User: How does a nanobody grip a site that combines exposed strand backbone, a helix bearing both charges, and a polar, proline-containing tail? The target is a NIF system FeS cluster assembly NifU N-terminal domain-containing protein from unclassified Acidobacteriota.

Target: MFTQQLLDYFYNPRNAGELPSPAITTEATNPACGDILQLSVLVKDGMIEAVRFKAQGCVASVACGSILTEIAKGKTLAEAAQIKAEDLSNSLGGLPQHSRHAALLAIDALQTVIKSAQKTPRETP

Starting nanobody: DVQLQESGGGLVQAGGSLRLSCAASGSTISDYDAGWWRQAPGKEREFVARISPKGIKALADSVKGRFTISIDSAENTLALQMNRLKPEDTAVYYCFAEREGEYWGQGTQVTVSS

Predicted starting complex, target first:
């Protein structure tokens, strides 16, 4: 059974939507269930200035996407890399066991955007 | 070690499409964070798209909805499908792969004319 806090994040998602350029957008898909999480992140001076999400899937996917945007905003990239699926679950009052995939998907999306936003320059060949 | 070779660049009119390919050898490309960066004349190199070993994709906002990144496991190639191309997409496109180290291709030119 979902907690009241989790349902609040589902029915009243925070930071839903997209960000304009120069944001980086990830799209994470759980192949087992087809859940889709889009995470858009604007990084300025090594910090997450803004973050938005879209989700297609179960209640937990929407809630995890929403709470992740609140936790990640204002963090440095190094701090955001420390965010774990357990942190999302705890912030929502706990996830049912069968819904824990949603937190993992959200963290995977976040890790991918962090790697993509980490600074260059890198040497070309 | 993985070696990367890009192909598929060229000249195309605005609104057109191109498909870039990056052939990987020496290792399986899907075990890497793999992707594309581009560099236009006089500009800094910029991120285009990345796909993680788990299949999670990231795209720069400027190409989202127009470009699609994918891996062909049978051919061990990374691909970038580029649709609705704009003159501002003109650049040298570099394939990259990253795991413990970084590996880069030599680049392929994409030129989009009005």
């Amino acid at each position: 059974m979902f907690t009241q806090q989790l349902l609040d994040y589902f029915y009243n998602p925070r930071n839903a939507g997209e960000l304009p350029s120069p944001a980086i957008t990830t799209e994470a898909t759980n192949p087992a269930c087809g859940d889709i999480l889009q995470l858009s992140v604007l990084v300025k001076d090594g910090m997450i200035e803004a973050v938005r999400f879209k989700a297609q899937g179960c209640v937990a996917s929407v809630a995890c996407g929403s709470i992740l945007t609140e936790i990640a905003k204002g963090k440095t990239l190094a701090e955001a890399a420390q965010i774990k699926a357990e942190d999302l679950s705890n912030s929502l009052g706990g996830l049912p066991q069968h819904s824990r995939h949603a937190a993992l998907l959200a963290i995977d999306a976040l890790q991918t955007v962090i790697k993509s936003a980490q600074k260059t320059p890198r040497e070309t060949p | 070690d993985v070696q990367l070779q890009e192909s598929g660049g060229g000249l195309v009119q605005a609104g057109g499409s191109l498909r870039l390919s990056c052939a990987a050898s020496g290792s399986t490309i899907s075990d890497y964070d793999a992707g594309w960066w581009r560099q236009a004349p006089g500009k800094e190199r910029e991120f285009v798209a990345r796909i993680s070993p788990k299949g999670i994709k990231a795209l720069a906002d400027s190409v989202k909805g127009r470009f699609t990144i994918s891996i062909d496991s049978a051919e061990n190639t990374l691909a970038l499908q580029m649709n609705r191309l704009k003159p501002e997409d003109t650049a040298v496109y570099y394939c990259f792969a990253e795991r413990e180290g970084e590996y880069w291709g030599q680049g392929t030119q994409v030129t989009v004319s009005s």

Advisor: It has to replace the water around those groups with suitable partners. Every structure and outcome here comes from computation rather than measurement. Numbering is sequential along each chain, not by an antibody scheme.

User: In the binder's CDR2, Lys57 makes a backbone-to-backbone hydrogen bond with target Glu27. How does K57R affect affinity?

Advisor: No discernible effect is predicted, so the start remains the running best. Arginine keeps that bond, which probably depends little on which basic side chain is present.

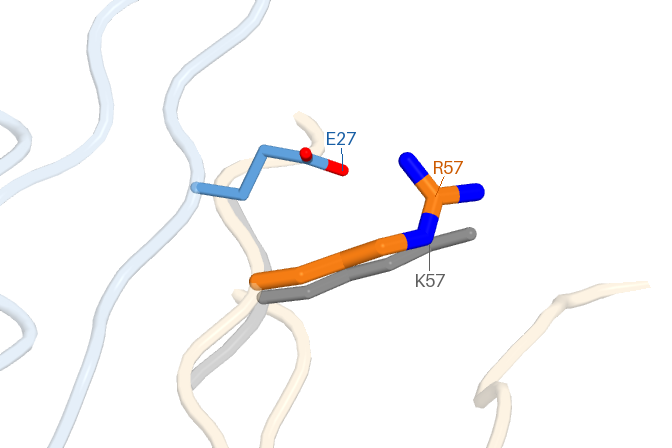
K57R beside target Glu27, with the old side chain gray, the new one orange and the target blue. Throughout, dashed lines are the polar contacts of just the one model drawn; some don't hold up in repeat predictions, and the text doesn't count them.

User: Binder Leu59 pairs backbones with target Thr25, and Glu102 in CDR3 grazes target Arg122. Is the L59Q, E102Y variant stronger or weaker?

Advisor: Weaker, by prediction. It has no reliable placement on the target, and neither mutation can be singled out.

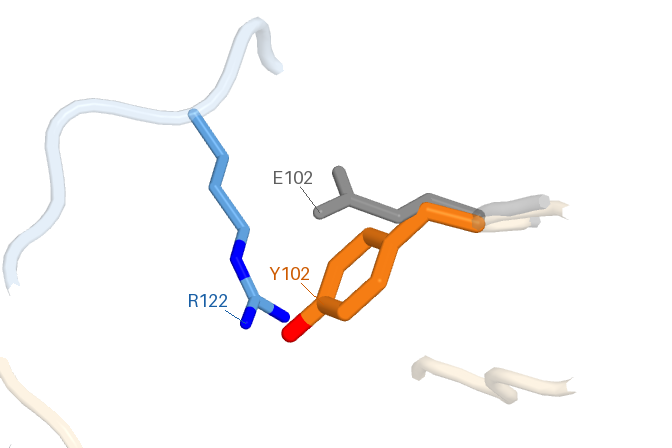
E102Y overlaid on the earlier pose, near target Arg122.

User: Binder Ile56 rests against target Ala28, Asp108 and Thr112, while Gly101 has no lasting contact. Would binding be better or worse after I56P, K57R and G101L?

Advisor: Worse, apparently, with no dependable model of the contacts. K57R is neutral alone, which casts suspicion on the others. Proline might distort the backbone next to the strand pairing.

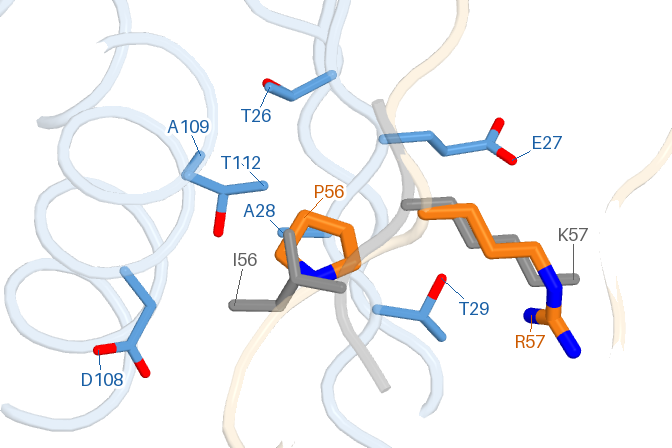
I56P and K57R on the earlier pose, near target Glu27, Ala28, Asp108 and Thr112.

User: Does E102H alone, at that glancing contact with target Arg122, leave affinity intact?

Advisor: No, predicted affinity drops, and the pose is uncertain. Losing a negative charge near arginine may matter, but so faint a contact explains little.

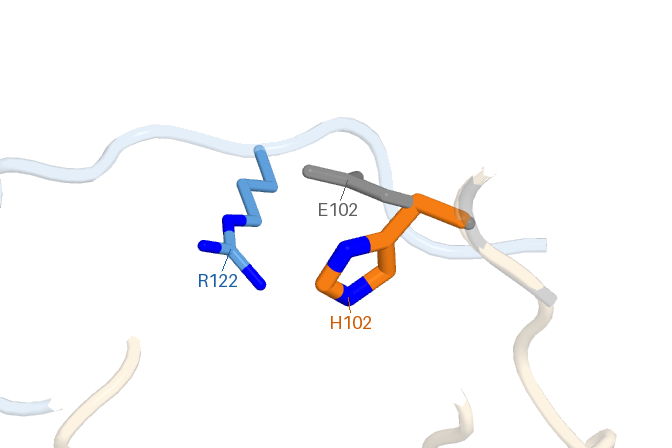
E102H on the earlier pose, beside target Arg122.

User: Asp33 in CDR1 forms a salt bridge with target Lys115. Is binding impaired by D33E?

Advisor: Yes, it is predicted to be impaired. The new contacts are unresolved, but glutamate keeps the charge and adds a methylene, suggesting that reach matters here.

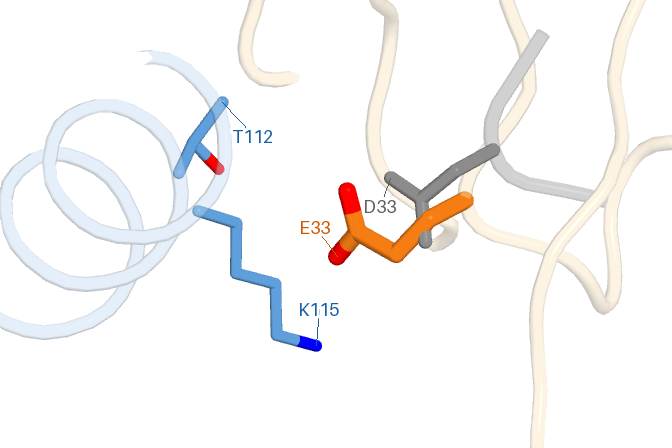
D33E with target Thr112 and Lys115.

User: What is the effect of D33N at that salt bridge, together with F96L at a CDR3 position lacking a steady target partner?

Advisor: Computed affinity decreases, and no trustworthy pose emerges. Asparagine has roughly aspartate's size without its charge, a plausible cost, though F96L may contribute.

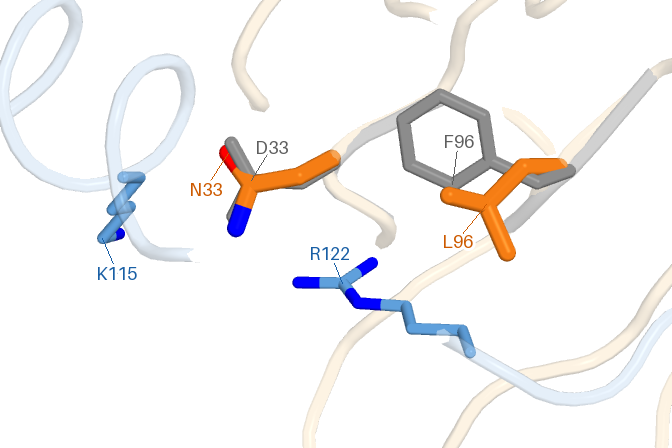
D33N and F96L on the earlier pose, with target Lys115 and Arg122.

User: Binder Ala58 sits against target Thr26. Is binding stronger or weaker with A58N plus F96V?

Advisor: Weaker is the prediction, with the placement in doubt. Asparagine may be too large or polar for alanine's spot, but its effect is not isolated.

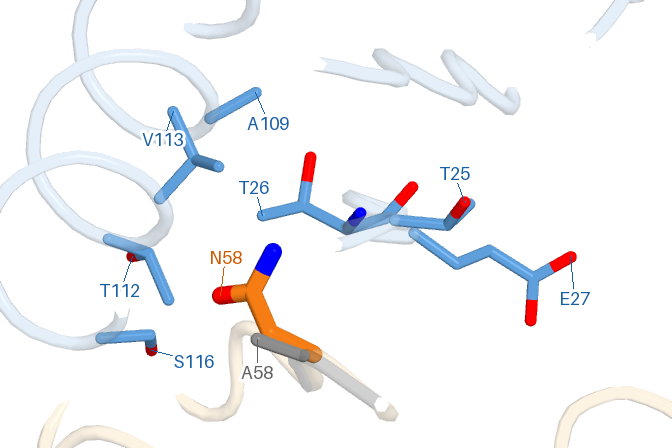
A58N on the earlier pose, among target Thr26, Thr112, Val113 and Ser116.

User: Binder Arg50 hydrogen-bonds to target Ser116 and the Lys115 backbone. Binder Asp33 and Lys54 form salt bridges with target Lys115 and Asp108, respectively. Better or worse after D33P, R50S and K54R?

Advisor: Worse, it appears, and the complex cannot be modelled with confidence. Proline removes the acid and serine lacks arginine's reach, so the hold on the helix may suffer twice.

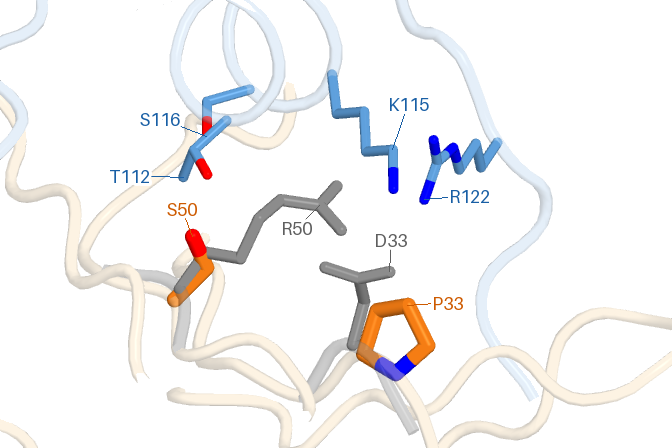
R50S and D33P on the earlier pose, near target Thr112, Lys115 and Ser116.

User: Does A58Y, at the contact with target Thr26, leave affinity intact?

Advisor: No, affinity is expected to drop. Without a reliable pose the cause is an inference, but a ring probably cannot fit where the methyl sits.

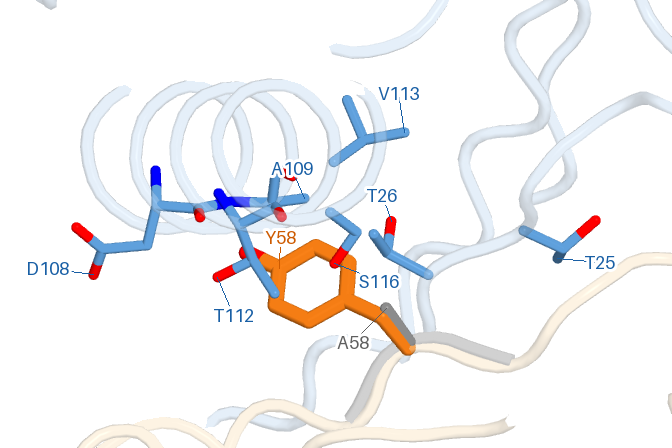
A58Y on the earlier pose, among target Thr26, Ala109, Thr112 and Val113.

User: Is binding impaired by D33Y, K54R and F96L, which alter the partners of target Lys115 and Asp108?

Advisor: Yes, according to the prediction, which leaves the contacts unsettled. Losing the short acid is a likely cause, though the three effects cannot be separated.

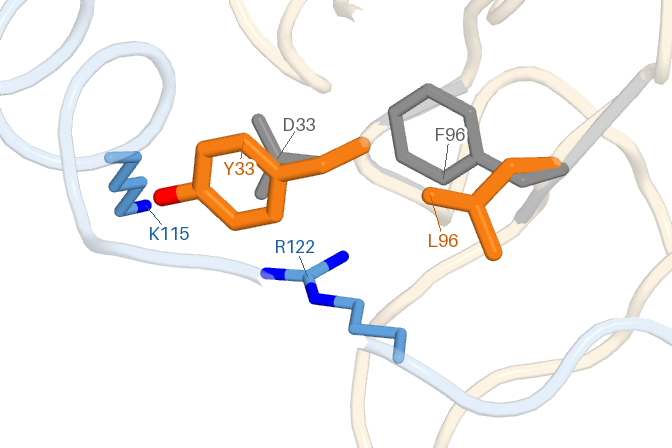
D33Y and F96L on the earlier pose, with target Lys115 and Arg122.

User: Binder Gly55 has no regular contact, while Lys57 and Leu59 pair with the target strand. What do G55N, K57R and L59R do to affinity?

Advisor: Predicted affinity increases, and this becomes the running best. Both backbone bonds persist, Arg59 also lies against target Thr25, and Asn55 finds no steady partner. Binder Trp37 and Lys64 lose their packing with target Thr120 and Thr25, respectively. Arg59's added contact may help, but the gain belongs to the set.

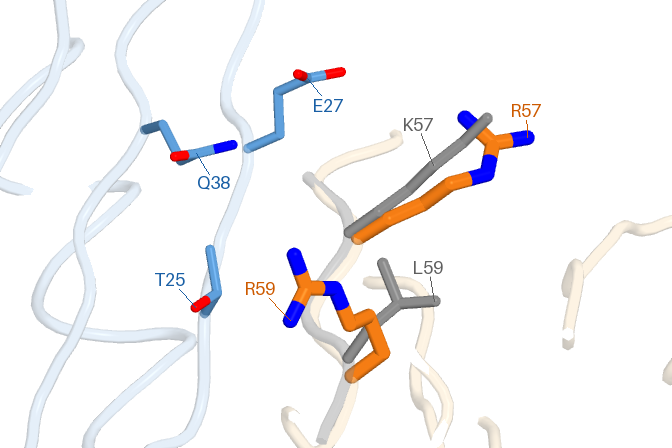
L59R and K57R with target Thr25, Glu27 and Gln38.

User: From there, D33Q, R57H and R59N change the partners of target Lys115, Glu27 and Thr25. Stronger or weaker?

Advisor: Far weaker, as computed, with no credible pose. Glutamine cannot form the salt bridge, and the shorter Asn59 may give up packing too.

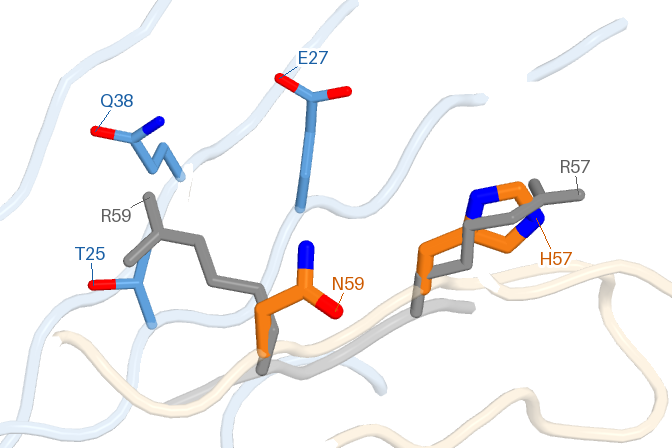
R59N and R57H on the earlier pose, with target Thr25, Glu27 and Gln38.

User: Ser52 in CDR2 only brushes target Thr112. Would binding be better or worse after S52T?

Advisor: Far better in the prediction, so Thr52 joins the running best. It nestles against Thr112, and binder Arg50 trades packing for a hydrogen bond with target Ser116. The added methyl probably fills a small gap while the hydroxyl is retained.

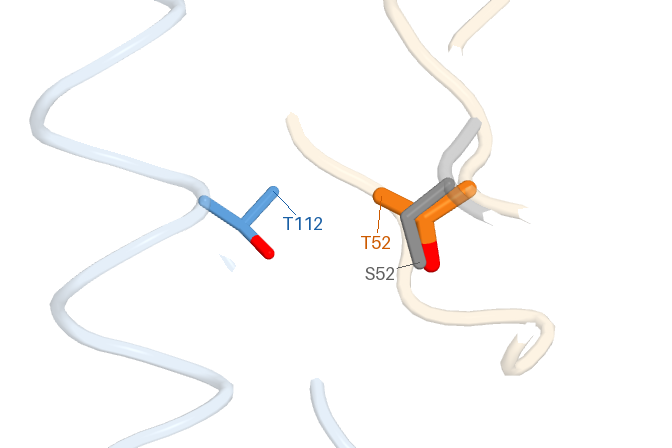
S52T beside target Thr112.

User: Binder Glu102 now lies against target Pro121 and Arg122 and hydrogen-bonds to the latter's backbone, while Gly101 still lacks a partner. Do G101E and E102H leave affinity intact?

Advisor: Modelled affinity actually increases, and both are carried forward. His102 touches only Pro121, and Glu101 has no stable contact. In the framework, Asp61 shifts from target Pro20 and Ser21 toward Ala23 and Thr25, and binder Ser62 gains a backbone hydrogen bond to Ser21.

The local contacts do not explain the gain. E102H alone is unfavorable in the starting design, so Glu101 may compensate for its lost charge, or the intervening mutations may matter.

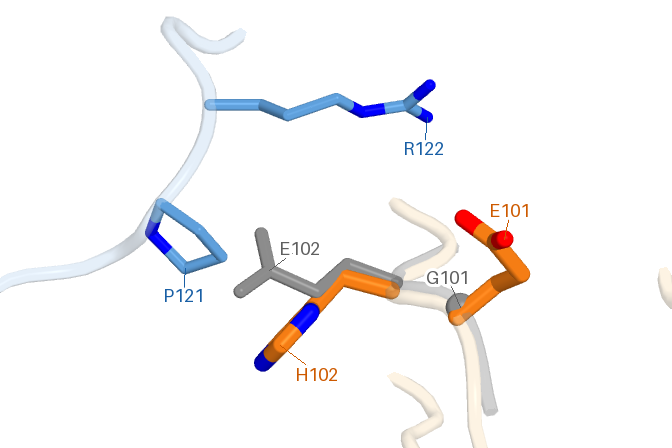
E102H and G101E with target Pro121 and Arg122.

User: Is binding impaired by I56F, where isoleucine touches target Ala28, Asp108 and Thr112?

Advisor: Yes, a large loss is predicted. Phenylalanine keeps Ala28 and Asp108 and reaches target Leu105, but loses Thr112, while binder Trp104 loses target Thr120. The flat ring seems to fit between strand and helix less well than branched isoleucine.

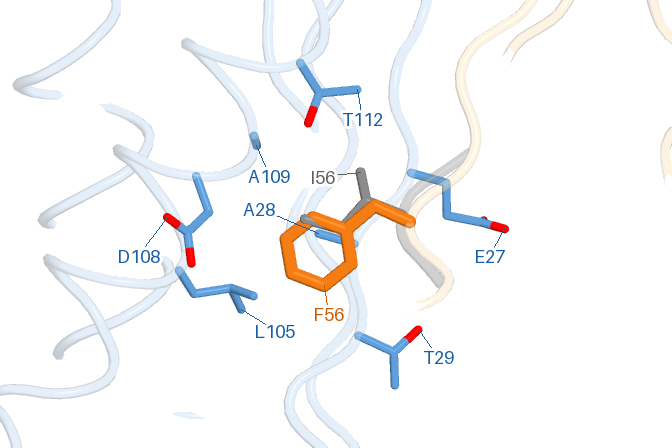
I56F among target Ala28, Leu105, Asp108 and Thr112.

User: What is the effect of D33N and A58G, at the contacts with target Lys115 and Thr26?

Advisor: Predicted affinity decreases sharply, and no pose is dependable. One mutation removes a charge, while the other removes a methyl and loosens the backbone. Either or both could be responsible.

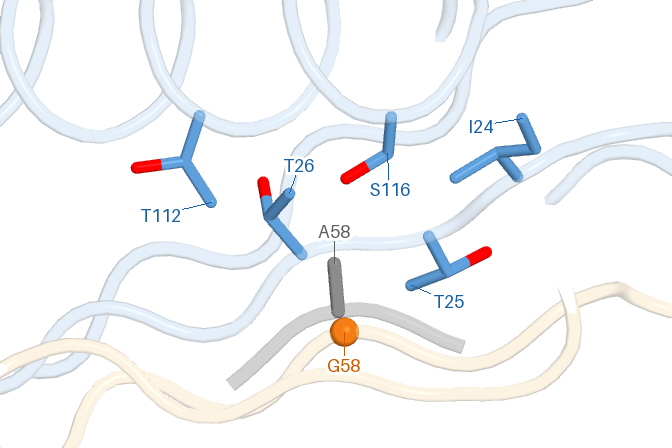
A58G on the earlier pose, near target Ile24, Thr26, Thr112 and Ser116.

User: Which design comes out best, and what does this target want?

Advisor: The best carries S52T, G55N, K57R, L59R, G101E and E102H. It is predicted to bind far better than the start, with a confidently modelled interface.

Final design: DVQLQESGGGLVQAGGSLRLSCAASGSTISDYDAGWWRQAPGKEREFVARITPKNIRARADSVKGRFTISIDSAENTLALQMNRLKPEDTAVYYCFAEREEHYWGQGTQVTVSS

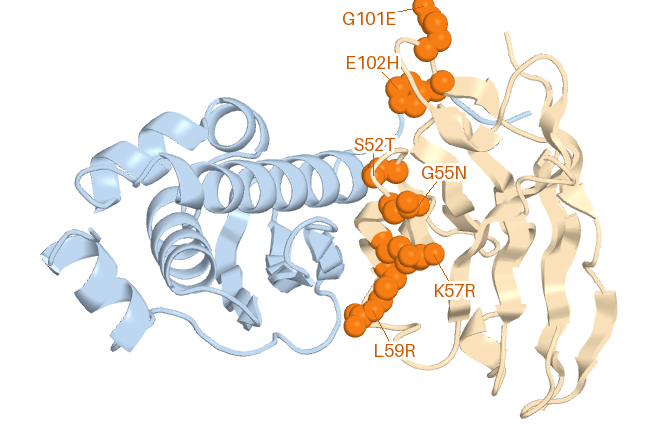
The final complex, with the target pale blue, the binder pale orange and the changed side chains as orange spheres.

The predictions favor a CDR2 that pairs with the target strand, through the backbones of binder positions 57 and 59 against Glu27 and Thr25. Arginine is accepted at both. Nearby they favor compact packing: binder Thr52 on target Thr112, Ala58 on target Thr26, and Ile56 between strand and helix.

Along the helix, the favored design keeps a short acid, Asp33, for target Lys115, with Lys54 for target Asp108 and Arg50 for target Lys115 and Ser116, although those two basic residues are never changed alone. The framework contributes too, with Phe47 on target Ile24, Asp61 on target Ala23, Lys64 on target Glu18, and Trp37, Arg45 and Trp104 on the tail.

The predictions argue against lengthening binder Asp33 or placing aromatic rings at 56 or 58. Less directly, they disfavor neutralizing Asp33 or putting glycine or asparagine at 58. His102 is favored only alongside Glu101 in the improved design, so that pair is best kept together.